The target is a MerR family transcriptional regulator from Pseudomonadota.

Target sequence: MKISELAERTGLSAHTIRYYERIGLMPPAPRNGATHRQYDERALNWIEFLGRLKTTGMPIRQMLRYAELRAAGPSSNAERKALLSEHRDAVRQHVEELIACLEVLGAKIASYDD

Starting antibody Fv, numbered sequentially along the heavy (H:) and light (L:) chains: VH: QVQLQESGPGLVKPSETLSLTCTVSGGKGSIDAYIWGWIRQPPGKGLEWIGSIFDSVFIYYNPSLKSRVTISVDTSKNQFSLKMNSMTAADTAVYYCARLKHVFDSDGRAGFGKKFVYWGQGTLVTVSS VL: QSALTQPPSVSGAPGQRVAISCTGSSANIGAGNLVHWYQQLPRTAPKLLIYGNDKRASGVPDRFSGSQSGTSASLVITGLQPEDEADYFCQSYDNSLYATVFGTGTKVTVL

Structure prediction before any mutation:
């Protein structure tokens, strides 16, 4: 698929996809001859994964570190797992904090019914 | 044309470990770039998702099986594997490997429920003395 | 016990319409999680039929259609053909089980 279709299917702009390639979050797409980038299911899988890291608040520098380790191949599996485990634990703690905030918000909302 | 083939023992003794391998052929690039899964179907019954793997390290297990299951990838052999410990008669089933794909909604977001697009032919595993 | 419940069987004559329900809950279909459908011919692996509630997989005839409303989904076969005799399974994701779940399965019989 072309970059425009990838952008449409992922909800990203073509500019964002090119930016990801420039900074090393995505490997360069193979070109169809000399002119056009060609993307496939692999790009969809990778962008979806990056989106989940971004939505859960992973800093861009950690995302870049992950991408660098991934490019090194299976020898980096343990370090990649450690990086993701640390992020998961931070996200779990943040979810617990948000649940506590919901209780406070709910009590405040209910106070306007008095 | 992507093809998947399950291999492993058809008979496993109770309490032993099942070890299955799925060999992937006809695909492009490293199998790490794709999402793979294991599903089982007891004879005459429905389907049960066992787990999935992406990028060698993103492994999701059905929580009902998580304590007994390990999924892994060997990129050099284009294979991914299932190990299931402490097998019982209740684990007798046809075991399938599959390639999963994201499904995007009208807003361009992918949900948690992936579609199972390419399936192996399945291998019957019987747990018996 | 199953998160997605289907009727055990439905039947119809050739050319008729049959519908297969997939009844879920607020934890799966009712949470907005997409529904996929699979056809399983005897002694074969399942085959993707419908995905994303209503989209047909490649090569699937337009007599197959899917829909979703509330906590349930439906697969409809119009113009029923003898080759449609198979088992059909729905699939979604369950937020409370943290798992992909499949429906209980429906055998379609062509009379």
């Amino acid at each position: 698929m072309k970059i425009s279709e990838l952008a449409e299917r992922t909800g990203l702009s073509a500019h964002t996809i090119r930016y990801y390639e420039r900074i090393g979050l995505m490997p360069p797409a193979p070109r169809n001859g000399a002119t056009h980038r060609q993307y496939d299911e692999r790009a969809l899988n990778w962008i979806e994964f990056l989106g989940r890291l971004k939505t859960t608040g992973m800093p861009i520098r950690q995302m870049l570190r992950y991408a660098e380790l991934r490019a090194a191949g299976p020898s980096s599996n343990a370090e990649r797992k450690a990086l993701l485990s640390e992020h998961r634990d931070a996200v779990r703690q943040h979810v617990e904090e948000l649940i506590a905030c919901l209780e406070v918000l709910g009590a405040k909302i209910a106070s306007y019914d008095d | 044309q992507v093809q998947l083939q399950e291999s492993g023992p058809g008979l496993v003794k109770p309490s032993e470990t099942l070890s299955l391998t799925c060999t992937v052929s006809g695909g492009k690039g490293s199998i790490d770039a794709y999402i793979w899964g294991w599903i089982r179907q007891p004879p005459g019954k429905g389907l049960e998702w066992i787990g999935s793997i992406f990028d060698s390290v993103f492994i999701y297990y059905n929580p009902s099986l998580k304590s007994r299951v390990t999924i892994s990838v060997d990129t050099s052999k284009n294979q991914f594997s299932l190990k299931m410990n402490s097998m019982t008669a209740a684990d007798t089933a046809v075991y399938y490997c599959a390639r999963l794909k994201h499904v995007f909604d009208s807003d361009g977001r992918a949900g948690f429920g992936k579609k199972f697009v390419y399936w192996g032919q399945g291998t019957l595993v019987t747990v018996s003395s | 016990q199953s998160a997605l419940t289907q009727p055990p069987s439905v039947s119809g004559a050739p050319g008729q319409r049959v519908a297969i329900s997939c009844t879920g809950s607020s934890a799966n279909i009712g949470a907005g999680n997409l529904v996929h459908w699979y056809q399983q011919l005897p002694r074969t692996a399942p085959k993707l039929l419908i995905y994303g509630n209503d989209k047909r997989a490649s090569g699937v005839p337009d007599r197959f259609s899917g829909s979703q409303s509330g906590t349930s989904a439906s697969l409809v076969i119009t113009g029923l053909q003898p080759e449609d005799e198979a088992d059909y399974f729905c699939q979604s994701y369950d937020n409370s089980l943290y798992a992909t779940v499949f429906g209980t399965g429906t055998k379609v019989t062509v009379l």

All structures and effects on binding described here are computed, and none has been measured in an experiment.

## Step 1: L:Ser96Lys

Q: Compare the L:Ser96Lys variant with the starting design, our first reference: which is predicted to bind more tightly?

A: Neither; they look equivalent in the model. Neither serine nor lysine keeps a steady hold on the target from this CDR-L3 position, so the added length and charge seem to find no partner. Serine stays.

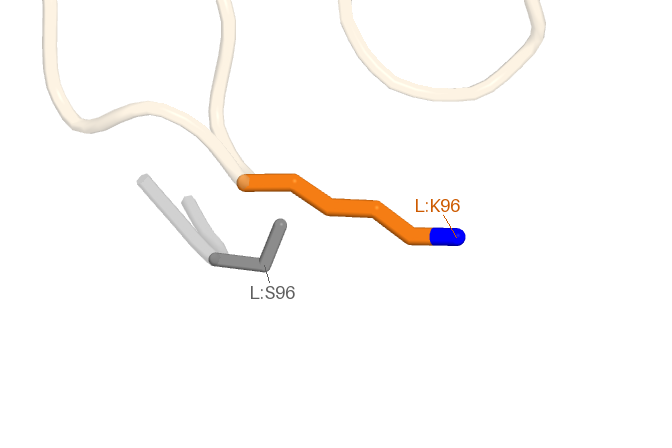
L:Ser96Lys, with the old side chain gray and the new one orange; target residues, blue in close-ups, are too distant to draw here. Here and below, any dashes link polar atoms that lie close in one sampled model; the text counts only contacts that most of the models share.

## Step 2: H:Asp55Glu

Q: If H:Asp55Glu were the only difference from the reference, would predicted binding remain the same?

A: No, it is expected to decrease. In CDR-H2, aspartate forms salt bridges with target Arg70 and Arg80, hydrogen-bonds to Tyr66, and bonds to Arg80 through the backbone too. The glutamate variant cannot be placed reliably. Since the charge is preserved, the extra length probably upsets this network.

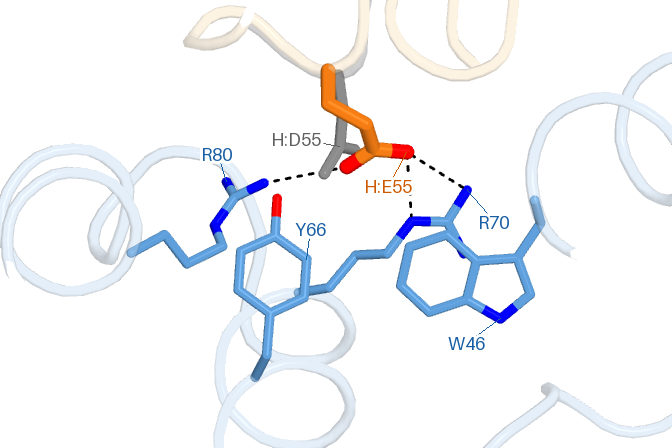
H:Asp55Glu beside target Trp46, Tyr66, Arg70 and Arg80.

## Step 3: H:Gly29Gln

Q: I'm curious: does H:Gly29Gln leave the target bound more firmly in the model?

A: No, less firmly, by prediction. This CDR-H1 glycine only grazes target Arg42, and the variant's position on the target is uncertain, so contacts explain little. Glycine may allow a loop shape that glutamine resists.

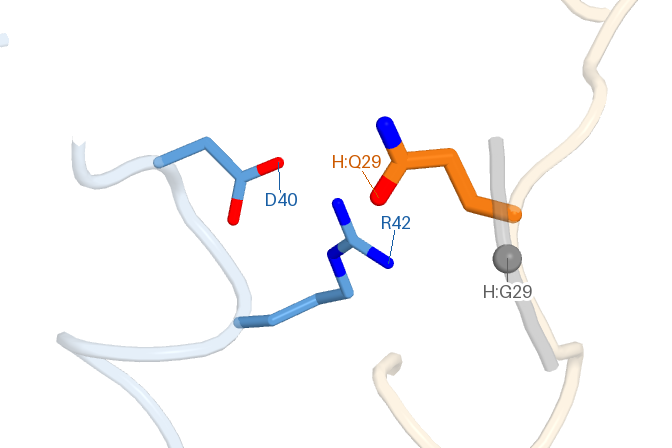
H:Gly29Gln overlaid on the reference pose, with target Asp40 and Arg42.

## Step 4: H:Phe58Ser

Q: Any binding benefit from H:Phe58Ser?

A: None. It is a predicted liability. The CDR-H2 ring rests against target Phe49, Tyr66 and Leu84, a largely hydrophobic patch. No dependable arrangement emerges with serine, which is probably too small and polar to cover that surface.

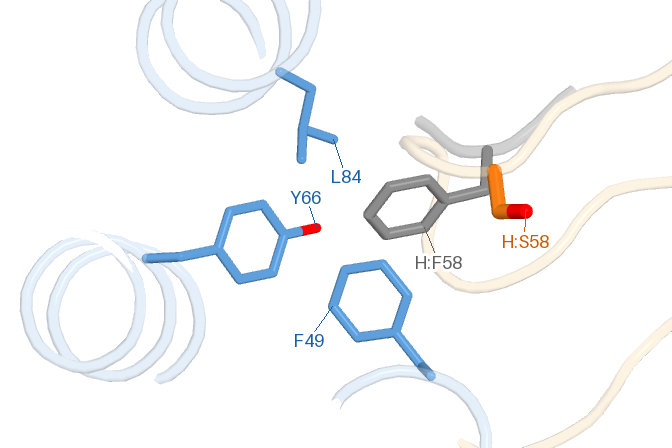
H:Phe58Ser overlaid on the reference pose, with target Phe49, Tyr66 and Leu84.

## Step 5: H:Arg99Tyr

Q: Is modeled binding to the target enhanced by H:Arg99Tyr?

A: No, it is predicted to diminish. This CDR-H3 arginine makes a salt bridge with target Glu41. The variant's contacts are unresolved, but neutral tyrosine cannot supply the charge pairing, which plausibly accounts for the loss.

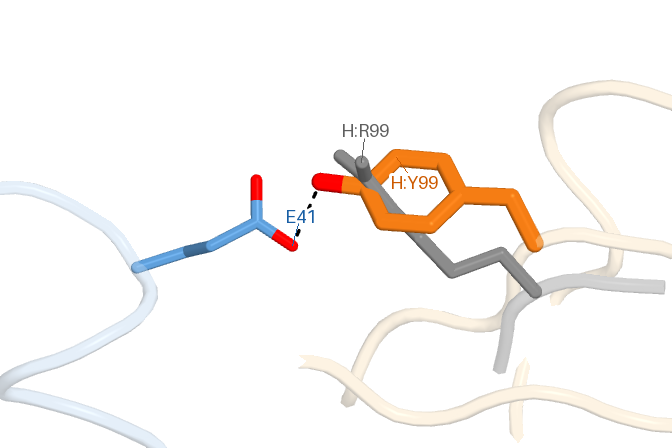
H:Arg99Tyr beside target Glu41.

## Step 6: H:Gly111Asn

Q: What is H:Gly111Asn likely to do to binding?

A: Diminish it, according to the model. This CDR-H3 glycine has no lasting target contact, and the asparagine variant gives no trustworthy complex. Contacts do not explain the result, though an effect on loop shape is possible.

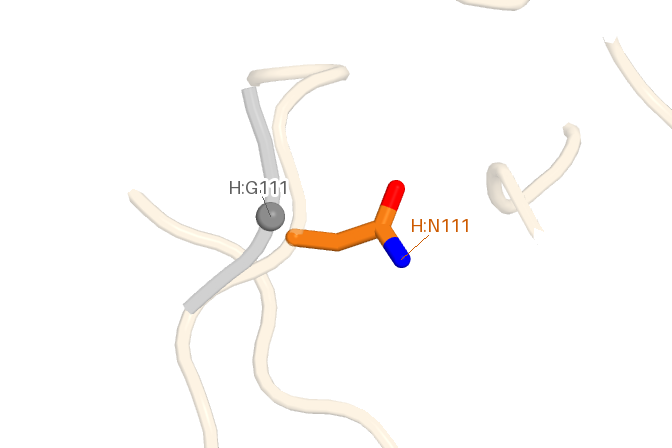
H:Gly111Asn, with no target residue near enough to draw.

## Step 7: H:Val57Pro

Q: Between the H:Val57Pro variant and the reference, which is expected to bind more tightly?

A: The reference is. Valine lies against target Asn77, while the proline variant has no clear placement. Proline restricts the backbone and lacks an amide hydrogen, so it may distort the CDR-H2 stretch that also presents H:Asp55 and H:Phe58.

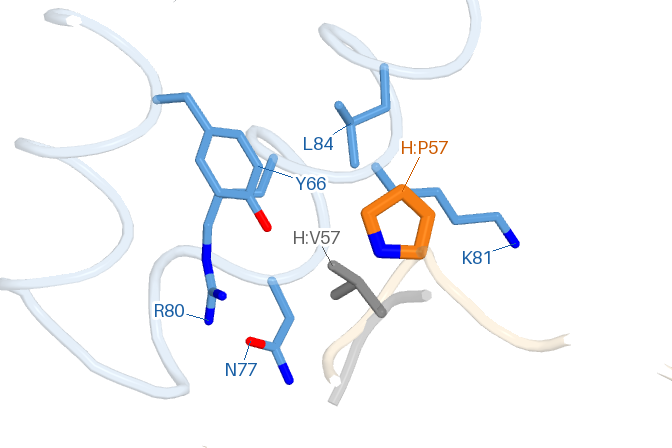
H:Val57Pro overlaid on the reference pose, with target Tyr66, Asn77, Arg80, Lys81 and Leu84.

## Step 8: H:Phe54Asn

Q: With H:Phe54Asn as the only replacement, would computed binding stay the same?

A: No, a decrease is predicted. This CDR-H2 phenylalanine sits against Asn45, Trp46 and Phe49 on a target helix. How the variant would dock is unclear, but a small amide is probably a poor substitute for a ring among aromatic neighbors.

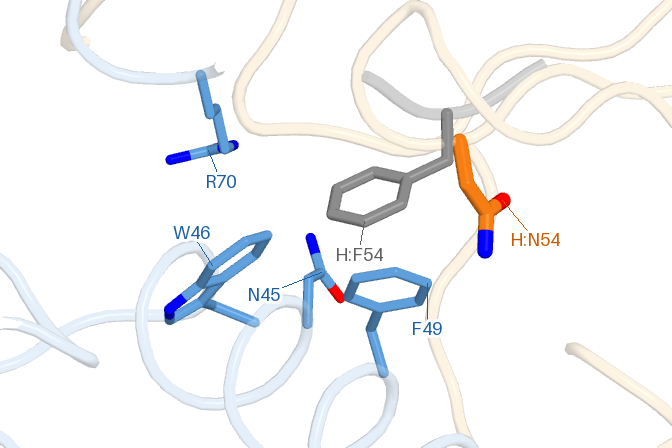
H:Phe54Asn overlaid on the reference pose, with target Asn45, Trp46, Phe49 and Arg70.

## Step 9: H:Phe104Leu

Q: I would appreciate your insight: is H:Phe104Leu expected to hold the target more firmly than the reference does?

A: No, less firmly in the model. The CDR-H3 phenylalanine leans on target Arg9 and Leu44, and the leucine variant finds no convincing fit. Leucine is also hydrophobic, so its shorter reach or branched shape may be the difficulty.

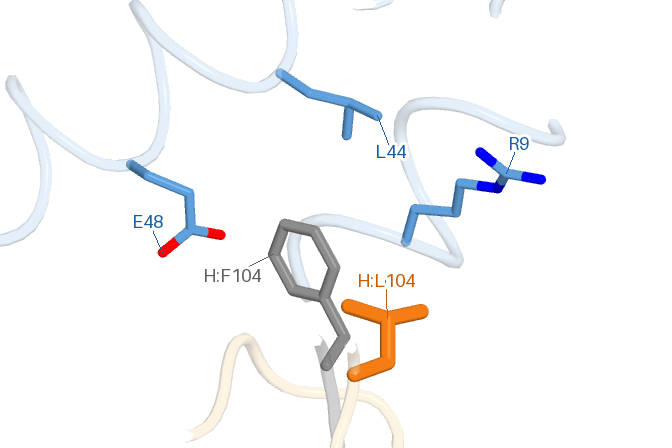
H:Phe104Leu beside target Arg9, Leu44 and Glu48.

## Step 10: H:Phe112Met

Q: Any binding benefit from H:Phe112Met?

A: Yes, a predicted benefit. Both side chains merely brush target Arg52 from CDR-H3, so the contacts leave the gain unexplained. Flexible methionine may let the loop settle more comfortably. This variant becomes the reference.

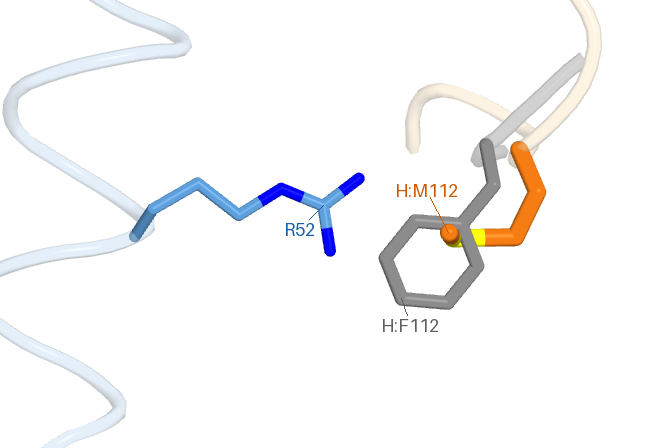
H:Phe112Met beside target Arg52.

## Step 11: H:Phe54Trp

Q: Does H:Phe54Trp enhance predicted binding to the target?

A: No, modeled binding is greatly diminished. In the current reference, phenylalanine nestles against target Asn45 and Phe49; with tryptophan, the complex becomes uncertain. The larger ring may not fit. Together with the asparagine result, this suggests a site sensitive to size as well as aromatic character.

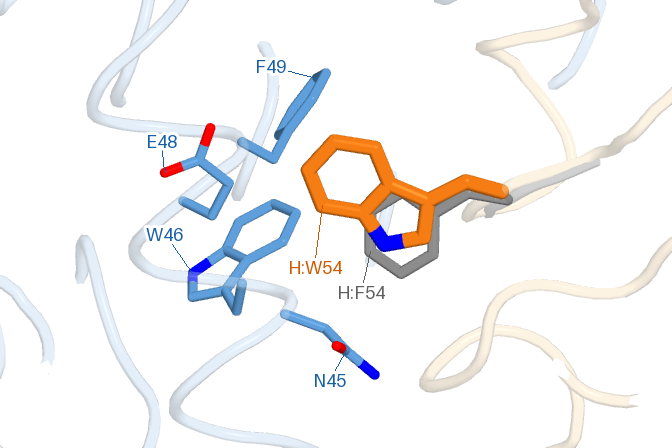
H:Phe54Trp overlaid on the reference pose, with target Asn45, Trp46, Glu48 and Phe49.

## Step 12: H:Phe104Tyr

Q: What is H:Phe104Tyr likely to do to binding?

A: Enhance it, the model predicts. In the current reference, phenylalanine rests only on target Leu44. Tyrosine keeps that contact, also lies against Arg9 and Glu48, and hydrogen-bonds to Glu48. Its hydroxyl appears to suit the charged surroundings while the ring preserves the packing. The new reference carries H:Phe104Tyr along with H:Phe112Met.

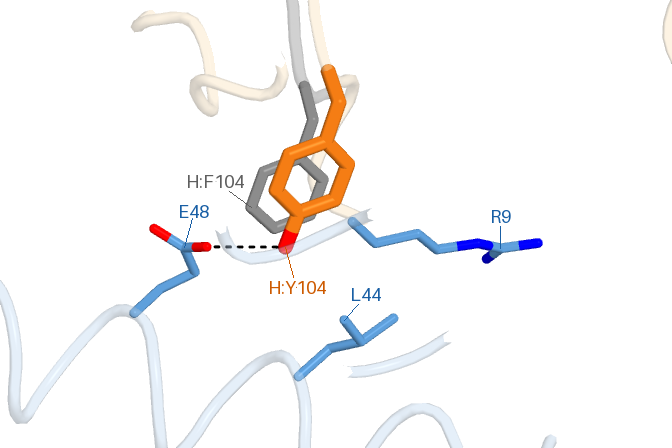
H:Phe104Tyr beside target Arg9, Leu44 and Glu48.

## Step 13: H:Lys101Arg

Q: Compare the H:Lys101Arg variant with the reference: which has the tighter predicted binding?

A: The reference, by a wide margin. This CDR-H3 lysine lies along target Glu41 and forms a salt bridge with it. Arginine keeps the charge, yet the variant cannot be positioned with confidence. Its broad guanidinium group may not fit where lysine's compact tip does.

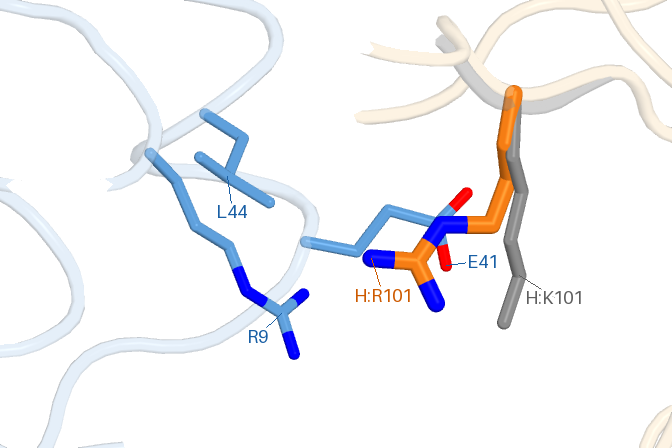
H:Lys101Arg overlaid on the reference pose, with target Arg9, Glu41 and Leu44.

## Step 14: H:Gly111Asn

Q: If H:Gly111Asn were the only difference from the present reference, would binding remain the same?

A: Yes, it is predicted to remain about the same. Neither residue engages the target steadily. The same replacement is unfavorable in step 6, so H:Met112 and H:Tyr104 may make the loop more tolerant, although their roles are not separated. Glycine stays.

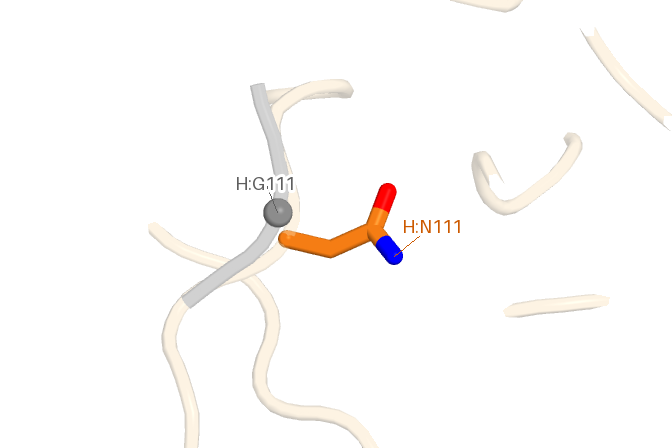
H:Gly111Asn, with no target residue within drawing range.

## Step 15: H:Tyr104Gln

Q: I'm curious: does H:Tyr104Gln give a firmer modeled hold than the reference?

A: No, the predicted hold is about as firm. Glutamine gives up tyrosine's contacts with target Leu44 and Glu48, but stays against Arg9 and hydrogen-bonds to its backbone. That bond may offset the loss, an option leucine's side chain lacks. The reference keeps tyrosine.

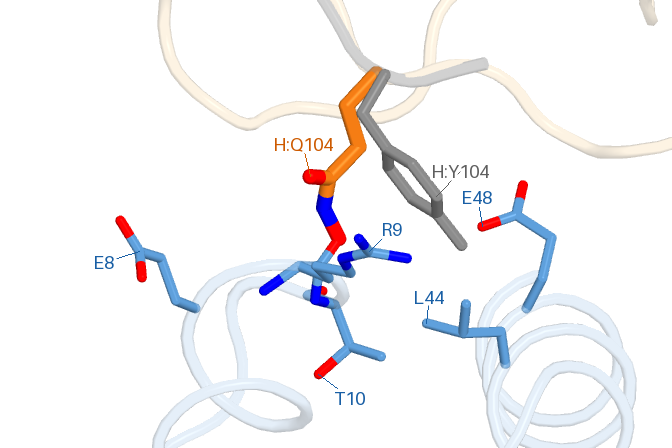
H:Tyr104Gln beside target Glu8, Arg9, Thr10, Leu44 and Glu48.

## Step 16: H:Ala110Leu

Q: Any binding benefit from H:Ala110Leu?

A: None. The model makes it a liability. Both side chains touch target Glu48 from CDR-H3, and H:Phe58 even regains a contact with target Leu84, so the contacts do not explain the decline. Extra hydrophobic bulk may be unwelcome beside a carboxylate. Alanine stays.

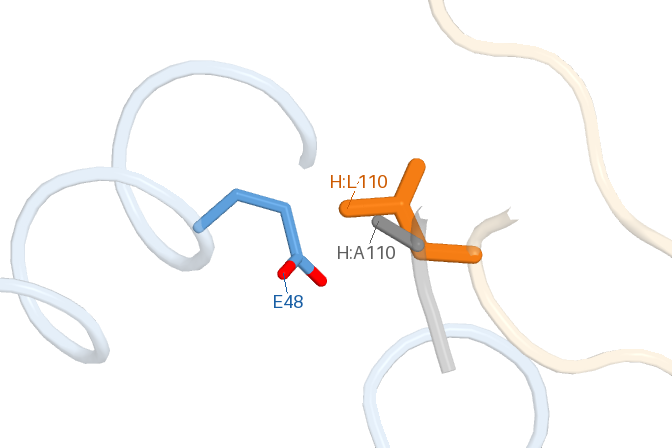
H:Ala110Leu beside target Glu48.

## Step 17: H:Tyr60His

Q: Is computed binding to the target enhanced by H:Tyr60His?

A: Yes, an enhancement is predicted. The CDR-H2 tyrosine skims target Arg52, whereas histidine makes no persistent contact. Nearby, H:Val57 gains packing against target Lys81, so the benefit may come indirectly from an adjustment of the loop. This variant becomes the reference.

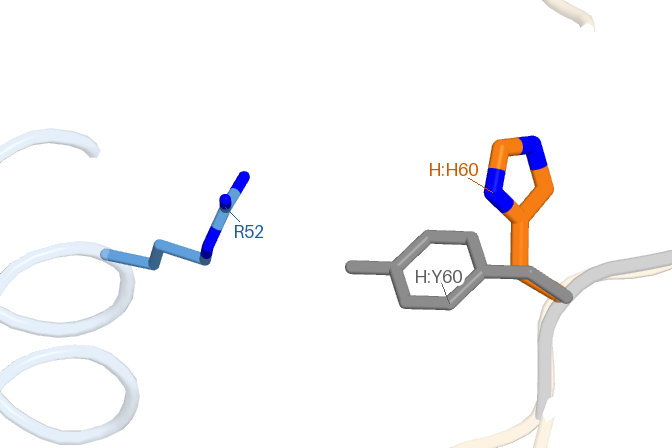
H:Tyr60His beside target Arg52.

## The resulting design

The best design overall combines H:Tyr60His, H:Phe104Tyr and H:Phe112Met. It is predicted to bind far better than the starting design, with moderate confidence in the modeled interface.

Final sequence: VH: QVQLQESGPGLVKPSETLSLTCTVSGGKGSIDAYIWGWIRQPPGKGLEWIGSIFDSVFIHYNPSLKSRVTISVDTSKNQFSLKMNSMTAADTAVYYCARLKHVYDSDGRAGMGKKFVYWGQGTLVTVSS VL: QSALTQPPSVSGAPGQRVAISCTGSSANIGAGNLVHWYQQLPRTAPKLLIYGNDKRASGVPDRFSGSQSGTSASLVITGLQPEDEADYFCQSYDNSLYATVFGTGTKVTVL

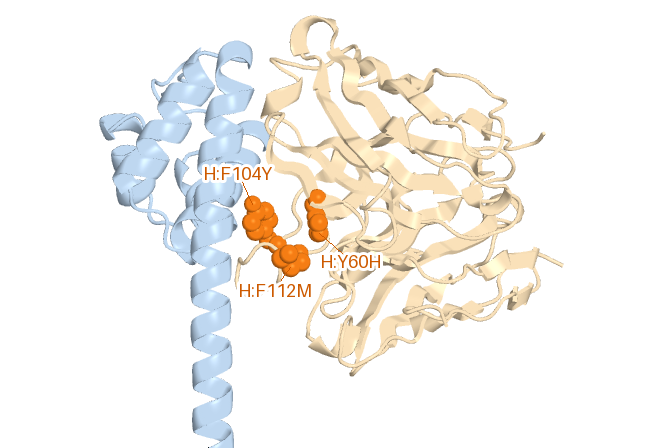
The whole final complex, with the target pale blue, the binder pale orange, and side chains that differ from the start as orange spheres.

## What this target wants

The predictions favor an interface carried by the heavy chain. In CDR-H2, they favor phenylalanines at H:54 and H:58 around target Phe49, the short acidic H:Asp55 against target Tyr66, Arg70 and Arg80, and H:Val57 beside target Asn77 and Lys81. In CDR-H1, H:Ala33, H:Tyr34 and H:Ile35 together cover target Glu41, Arg42 and Asn45, though no replacement probes them.

In CDR-H3, the models prefer the positive H:Arg99 and H:Lys101 facing target Glu41, and the small H:Ala110 beside target Glu48, which the unvaried H:His102 also touches. Position H:104 does best with a side chain that both packs and hydrogen-bonds, either tyrosine or glutamine. At the margins, H:Met112 and H:His60 are favored, possibly for indirect reasons.

The predictions argue against small polar residues at H:54 or H:58, proline at H:57, tyrosine at H:99, and leucine at H:104 or H:110. Loop glycines deserve caution even when they make little contact. Avoid assuming that a larger residue of similar chemistry is safe: H:Asp55Glu weakens predicted binding, and H:Phe54Trp and H:Lys101Arg weaken it sharply.